# An antibody Fv against a bacterial RNA-binding protein

The target was a bacterial RNA-binding protein, or possibly one domain of it. Its site consisted of helical surfaces and the loops beside them.

Target sequence: MRVSEFGFVRTPLRRELVDLILRGEKTAGAALLVDYESEGEELPPVGERSVLLDYHDEPVGVIETTEVQVVRAADVDEQFARDEGEGFESVADWRVAHERFFGLSTETYREFTGDPNWRFDDDSMVVCERFKLVRTL

Starting antibody Fv: VH: EVQLQQSGAELVRAGSSVKMSCKASGYDFTDYLMNWVKQRPGQGLEWIGYINPESGDTKYNEKFKGKTTLTVDKSSSTAYMQLRSLTSEDSAVYFCAREYYIIRIVSLDYWGQGTTLTVSS VL: DIQMTQTTSSLSASLGDRVTISCRASQDISNYVNWYQQKPDGTVSLLIYYASNLHSGVPSRFSGSGSGTDYSLTISNLEQEDIATYFCQQYYRDPFTFGGGTKLEIK

Backbone model:
Amino acid sequence: MRVSEFGFVRTPLRRELVDLILRGEKTAGAALLVDYESEGEELPPVGERSVLLDYHDEPVGVIETTEVQVVRAADVDEQFARDEGEGFESVADWRVAHERFFGLSTETYREFTGDPNWRFDDDSMVVCERFKLVRTL
Amino acid sequence: EVQLQQSGAELVRAGSSVKMSCKASGYDFTDYLMNWVKQRPGQGLEWIGYINPESGDTKYNEKFKGKTTLTVDKSSSTAYMQLRSLTSEDSAVYFCAREYYIIRIVSLDYWGQGTTLTVSS
Amino acid sequence: DIQMTQTTSSLSASLGDRVTISCRASQDISNYVNWYQQKPDGTVSLLIYYASNLHSGVPSRFSGSGSGTDYSLTISNLEQEDIATYFCQQYYRDPFTFGGGTKLEIK
């Protein structure tokens, strides 16, 4: 079972995102396609189960992928933004938050892509995943 | 308790470089971004940029690109800021500040005491 | 860059007064604003995050409000320890920018 990570280990962000999933409030998440490409990983197929790690990188639950779509950042829709369960009231809220989140790793993405001018922008390919909590551990 | 202890006041000549430090304690240093802020008298506060202590990734306000270099030493939980090619415009108090980040909340929740830099001709 | 404007640079009030400090952004910043207090000794502290949330340990006489481009910090029942300069700061878009500050004095 692959590991599904939200935020960064031992950060307040990780704690909040994991808590939202465990409460059933967060049922969707976003990653960049380049994250999968850099690791040589396939996108999670519908029905795949993965281990949810807590603040300390310890297993705390199992989630199951229910939908995967790859879209441009500009094409993320309002329903997906709301389904993230993170309090976004619009796609604009989603965009500001994700520009911050992905921007923290800009140099890493520049190294991976070989593009020294890479930045998260409207044309960045976003993997929009929906999931459900199967059980707590 | 979270504490950010900054290095002492600096008096340096124009044209030289200076490196100041910010030692963190009371939390896991690599778990939070470290920001730097400049304050000149009567000019308010200016954001310089941040460093991710875990990865070493930085982001600079374009105004300070080329002037500043941010680094960290994980083993000593210390962040550093180097300023180069100093001019009188660089005379200011410089703060390090820890970033608290949860989803839509991004704030500088703990600040160092500041390091005063005086650049002489 | 997003400009943050505090048009009142200095403000005098009496102990026990209600004081409101204003901050205006050059565009809609959707409550992505924080407020900081700088004491006369130079010490800087977070007061309010995300427009209206009180940071831990901050007295309840402080409150934040506003939306869109217009934001306020209110201090009810002003106390001697509230002598400070107050800065708003946006984080809607990089670079983070601060207002010019409002220095509060007790008369």

Target Arg100 lay at the center of the starting interface, salt-bridged to heavy Glu99 and light Asp94 and surrounded by aromatic and aliphatic side chains. Target Pro12, Leu13, Val96, Phe101 and Leu104 offered nonpolar surface. Numbering is sequential along each chain, without an antibody scheme. All structures and changes in binding were computed, and none was checked by experiment.

## Heavy Asp31 to Gly, Tyr32 to Phe and Tyr101 to Arg

These swaps left predicted binding about unchanged, so the starting design remained the baseline. Heavy Gly31 only grazed target Arg10, while heavy Phe32 still rested on target Pro12. Heavy Arg101 gave up the tyrosine's contacts with target Leu13, Phe101 and Leu104 and set a positive charge beside target Arg100. A new hydrogen bond from heavy Asp28 to target Tyr55 may have partly compensated.

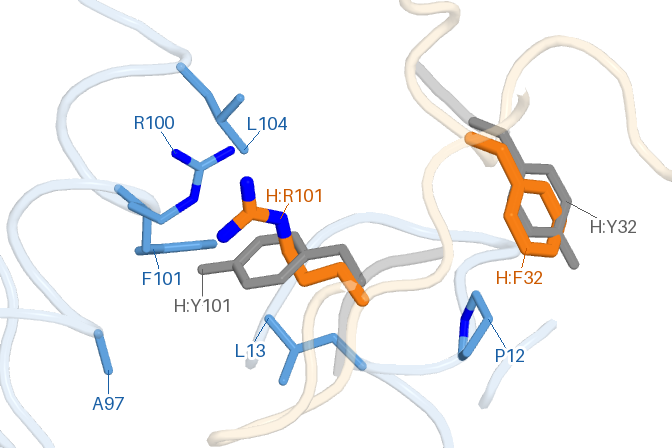
Heavy Tyr101 to Arg and Tyr32 to Phe near target Pro12 and Arg100, with old side chains gray, new ones orange and target residues blue. Each close-up shows one of several predicted models, with close polar atoms joined by dashes; the description keeps to bonds found in a majority of the models.

## Heavy Tyr101 to Phe and light Tyr32 to Arg

The pair was predicted to be very harmful. It removed the hydroxyl of heavy Tyr101, the likely hydrogen-bond donor to the backbone of target Phe101, and the light-chain ring covering target Val96. The mutant could not be placed reliably on the target, so its contacts were unknown.

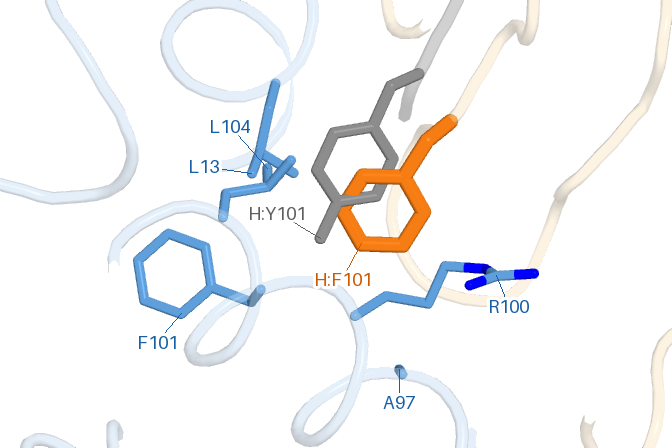
Heavy Tyr101 to Phe, with target Leu13, Arg100 and Phe101.

## Heavy Asp31 to Glu and Tyr50 to Trp

Predicted binding improved, and this mutant became the baseline. Heavy Glu31, one methylene longer than aspartate, stayed against target Arg10 and reached target Tyr55 with a hydrogen bond. Heavy Trp50 kept contact with target Leu104 but left Arg100. The added bond was a plausible cause, though neither swap was tested alone.

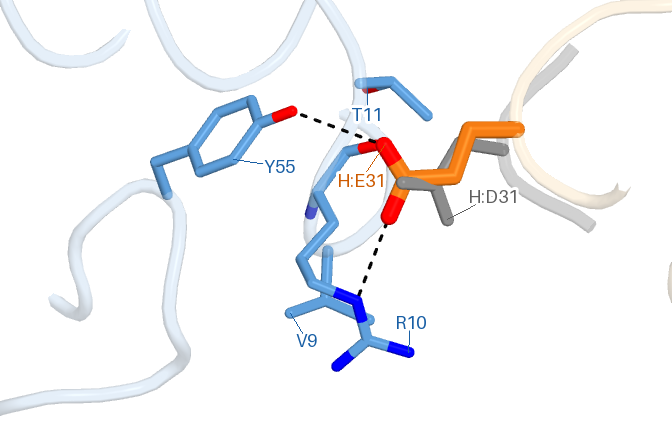
Heavy Asp31 to Glu, with target Arg10 and Tyr55.

## Heavy Leu33 to Phe and Tyr100 to Met

This combination was computed to be unfavorable and was dropped. Heavy Phe33 pressed against target Leu104, which the leucine had only brushed, and heavy Met100 took the tyrosine's place on target Pro12. These contacts did not explain the loss.

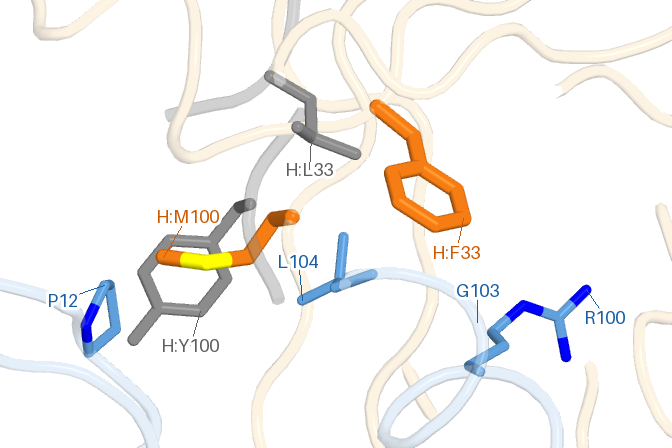
Heavy Leu33 to Phe and Tyr100 to Met, with target Pro12 and Leu104.

## Heavy Tyr101 to Asp and light Tyr32 to Arg

The two swaps reduced predicted binding. Heavy Asp101 formed a salt bridge with target Arg100 but surrendered the ring's packing against target Leu13 and Leu104. Light Arg32 left target Val96 without finding a firm partner. One more ion pair apparently could not repay the lost nonpolar contact.

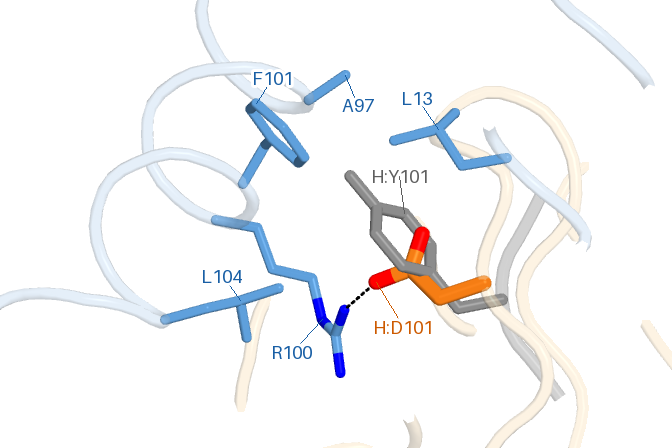
Heavy Tyr101 to Asp, with target Leu13, Arg100 and Leu104.

## Light Tyr32 to Ile and Phe96 to Asp

Predicted binding fell sharply. In the baseline, light Tyr32 lay on target Val96 and light Phe96 skimmed target Arg100. With both rings gone, no trustworthy arrangement of the complex emerged, leaving the cause uncertain.

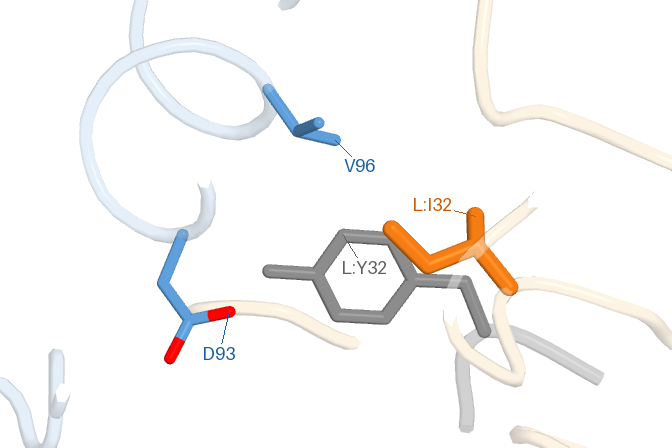
Light Tyr32 to Ile, with target Asp93 and Val96.

## Heavy Ile102 to Val and Ile103 to Pro

These CDR-H3 swaps were predicted to be helpful and were carried forward. Heavy Val102 preserved contact with target Pro12 and Glu16. Heavy Pro103 kept target Glu86 but exchanged Leu17 and Phe88 for Leu13 and Glu16. Proline restricts the backbone and may have favored a well-fitting loop shape, although heavy Arg104 lost its polar bonds to target Gly87 and Asp93.

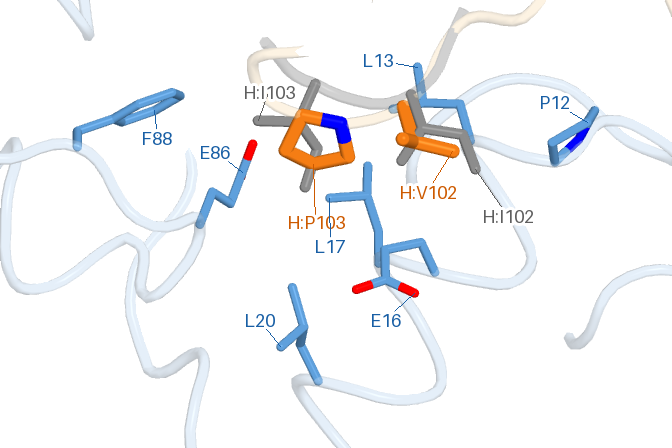
Heavy Ile102 to Val and Ile103 to Pro, with target Pro12, Leu13, Glu16 and Glu86.

## Heavy Asn52 to Asp and Arg104 to Lys

Computed to be favorable, this mutant replaced the baseline. Where the arginine had merely rested on target Gly87 and Phe88, heavy Lys104 also restored the hydrogen bond to the Gly87 backbone and the salt bridge to target Asp93. The slimmer cation may have suited the altered loop. Heavy position 52 made no lasting target contact in either form, but an indirect contribution remained possible.

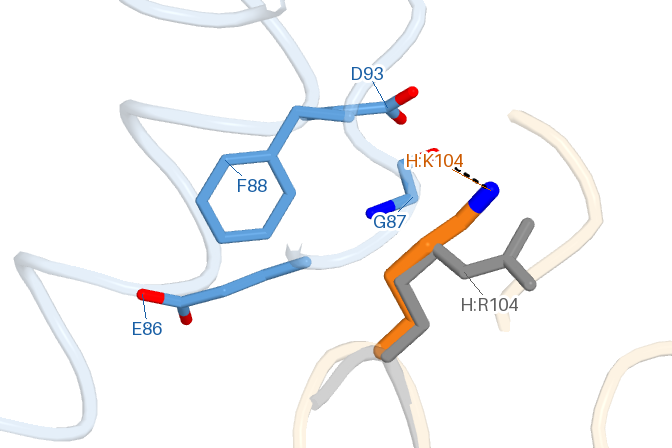
Heavy Arg104 to Lys, with target Gly87, Phe88 and Asp93.

## Heavy Trp50 to Tyr and light Phe96 to Leu

Together these swaps were predicted to be harmful. Heavy Tyr50 regained target Arg100, but light Leu96 scarcely reached that residue, which the phenylalanine had packed against. Heavy Val106 also lost target Arg100, and heavy Tyr101 lost target Leu104, suggesting a looser center.

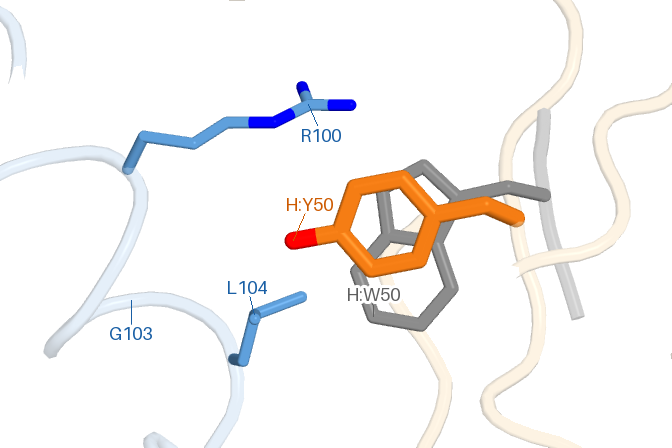
Heavy Trp50 to Tyr, with target Arg100 and Leu104.

## Heavy Glu99 to Asp, Tyr101 to Met and Pro103 to Lys

Predicted binding was greatly reduced. The swaps shortened an acid that had paired with target Arg100, removed the ring on target Leu13 and Leu104, and released the proline's constraint. The modelled complex was too uncertain to show which mattered.

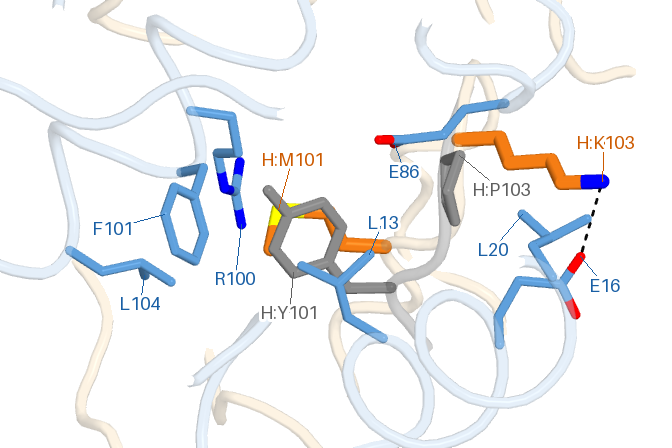
Heavy Tyr101 to Met and Pro103 to Lys, with target Leu13, Glu16 and Arg100.

## Heavy Tyr101 to Glu and light Asp94 to Glu

This mutant was computed to be strongly unfavorable. Light Glu94 maintained the salt bridge to target Arg100, and heavy Glu101 added another, along with a backbone hydrogen bond to target Leu13. The ring's packing on target Leu13 and Leu104 vanished, as did its bond to target Phe101. A third acid around one arginine probably gained too little to offset placing charge in a nonpolar patch.

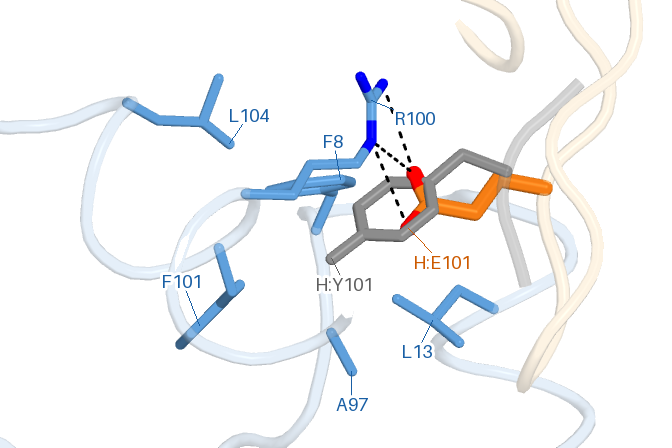
Heavy Tyr101 to Glu, with target Leu13, Arg100 and Phe101.

## Heavy Tyr101 to Phe and Lys104 to Tyr

A large drop in predicted binding followed these swaps. Heavy Phe101 stayed well packed but lacked the hydrogen bond to target Phe101. Heavy Tyr104 hydrogen-bonded to the target backbone from Gly87 to Glu89 and to Asp93, yet could not keep the lysine's salt bridge. The contacts did not readily account for so large a loss.

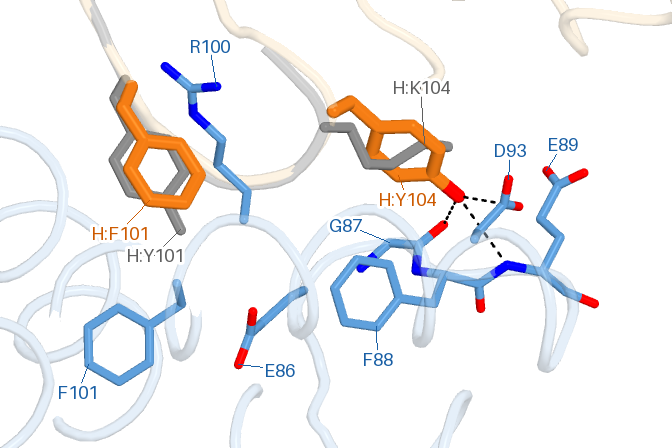
Heavy Tyr101 to Phe and Lys104 to Tyr, with target Gly87, Asp93 and Phe101.

## Heavy Leu33 to Gln, Trp50 to Tyr and Tyr101 to Phe

The trio improved predicted binding and entered the baseline. Heavy Gln33 kept target Leu104 and added Phe8. Heavy Phe101 gave up a hydrogen bond and target Leu104 but settled among target Phe8, Leu13, Arg100 and Phe101. Unlike the tryptophan, heavy Tyr50 hydrogen-bonded to the backbone of target Arg100 and Leu104, while heavy Asn35 gained a bond to Arg100.

Both aromatic swaps had appeared in rejected mutants, so their value seemed to depend on the accompanying changes, or to have been masked by them.

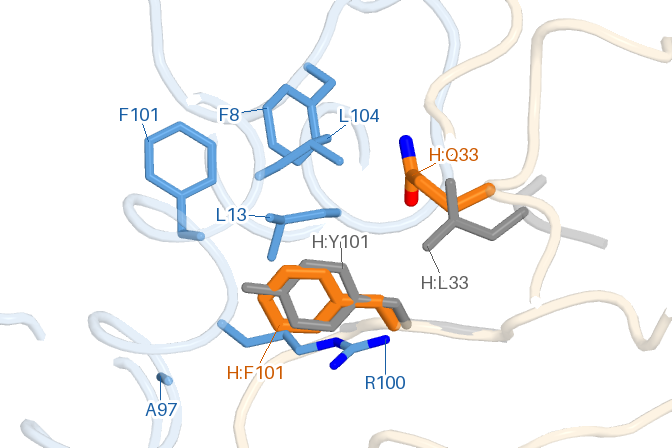
Heavy Leu33 to Gln and Tyr101 to Phe, with target Phe8, Phe101 and Leu104.

## Heavy Phe101 to Leu and Pro103 to Lys, with light Tyr92 to Asn

These swaps were predicted to be severely harmful. Of the ring's partners, heavy Leu101 retained only target Arg100. Heavy Lys103 left target Leu13 and made only glancing contact with Glu16 and Glu86, and light Asn92 nearly lost target Val96. Thinner packing probably outweighed a new salt bridge from heavy Lys104 to target Glu89.

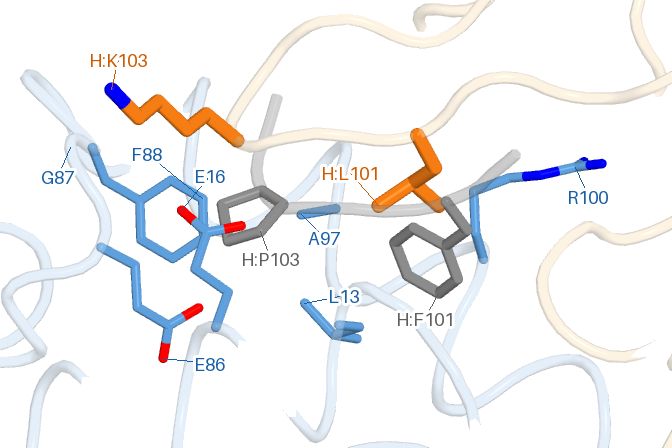
Heavy Phe101 to Leu and Pro103 to Lys, with target Leu13, Glu86 and Arg100.

## Heavy Glu31 to Trp, Lys59 to Trp and Val106 to Tyr

The computed effect was highly unfavorable. Heavy Trp31 traded the hydrogen bond with target Tyr55 for one to the Arg10 backbone, and heavy Tyr106 added one to the backbone of target Ala97. Heavy Trp59 largely lost the lysine's hold on target Gly103 and Thr106. Heavy Gln33 and Asn35 also lost contacts, suggesting that the added bulk disturbed the fit.

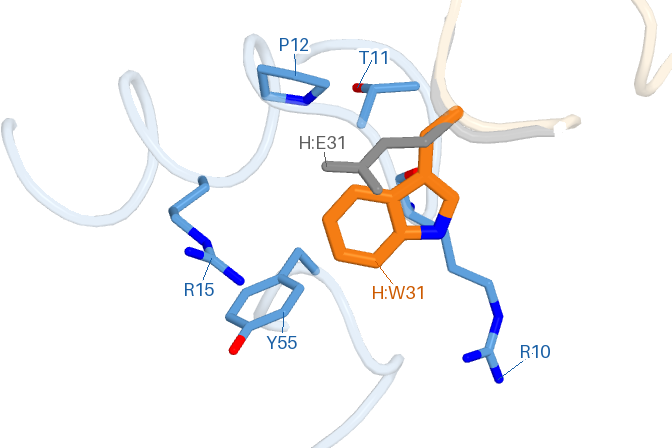
Heavy Glu31 to Trp, with target Arg10, Pro12 and Tyr55.

## Heavy Tyr50 to Phe, Asp57 to Tyr and Val106 to Ile

This set was predicted to be harmless but brought no clear gain, and the baseline stood. Heavy Phe50 kept its packing without the tyrosine's hydrogen bonds, and heavy Ile106 stayed on target Arg100. Heavy Tyr57 exchanged bonds to target Ser105 and Thr108 for packing against Gly103, Thr106 and Glu107, which may have balanced the losses.

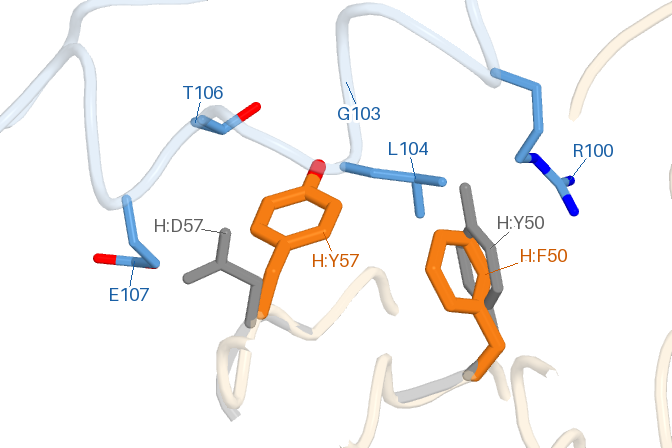
Heavy Tyr50 to Phe and Asp57 to Tyr, with target Arg100, Leu104 and Glu107 and the old binder laid onto the new pose.

## What the target favored

The best design overall was: VH: EVQLQQSGAELVRAGSSVKMSCKASGYDFTEYQMNWVKQRPGQGLEWIGYIDPESGDTKYNEKFKGKTTLTVDKSSSTAYMQLRSLTSEDSAVYFCAREYFVPKIVSLDYWGQGTTLTVSS VL: DIQMTQTTSSLSASLGDRVTISCRASQDISNYVNWYQQKPDGTVSLLIYYASNLHSGVPSRFSGSGSGTDYSLTISNLEQEDIATYFCQQYYRDPFTFGGGTKLEIK

Its modelled interface was confident, and its predicted binding was far better than at the start. It carried heavy Asp31 to Glu, Leu33 to Gln, Asn52 to Asp, Tyr101 to Phe, Ile102 to Val, Ile103 to Pro and Arg104 to Lys.

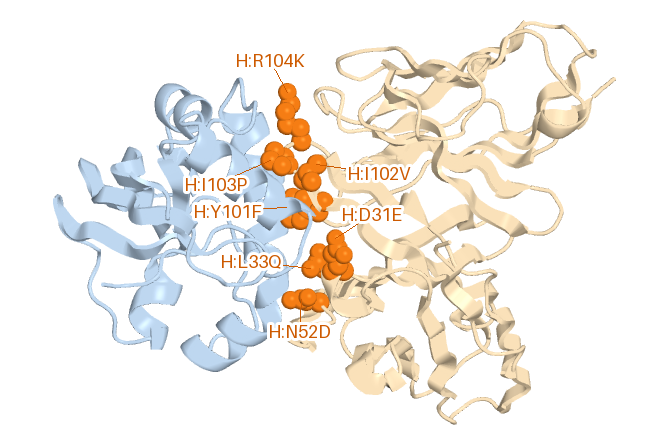
The final complex, with the target pale blue, the binder pale orange and side chains that differ from the start as orange spheres.

Because swaps always came in groups, individual preferences remained inferences. The predictions favored enclosing target Arg100 with two acids, heavy Glu99 and light Asp94, rings at heavy 50 and light 96, and a branched aliphatic residue at heavy 106. An aromatic at heavy 101 suited the patch around target Leu13 and Phe101, and tyrosines at light 32 and 92 covered target Val96. Toward the edges, they favored heavy Glu31 reaching target Tyr55, heavy Gln33 beside target Phe8, compact heavy Val102 and Pro103, and heavy Lys104 against target Gly87.

The predictions argued against acids or aliphatic residues at heavy 101, although arginine was tolerated in one combination. They also disfavored mutants with lysine at heavy 103, without the light-chain contact rings, or with several bulky aromatics added at once. Extra salt bridges did not rescue predicted binding when the packing around them was lost.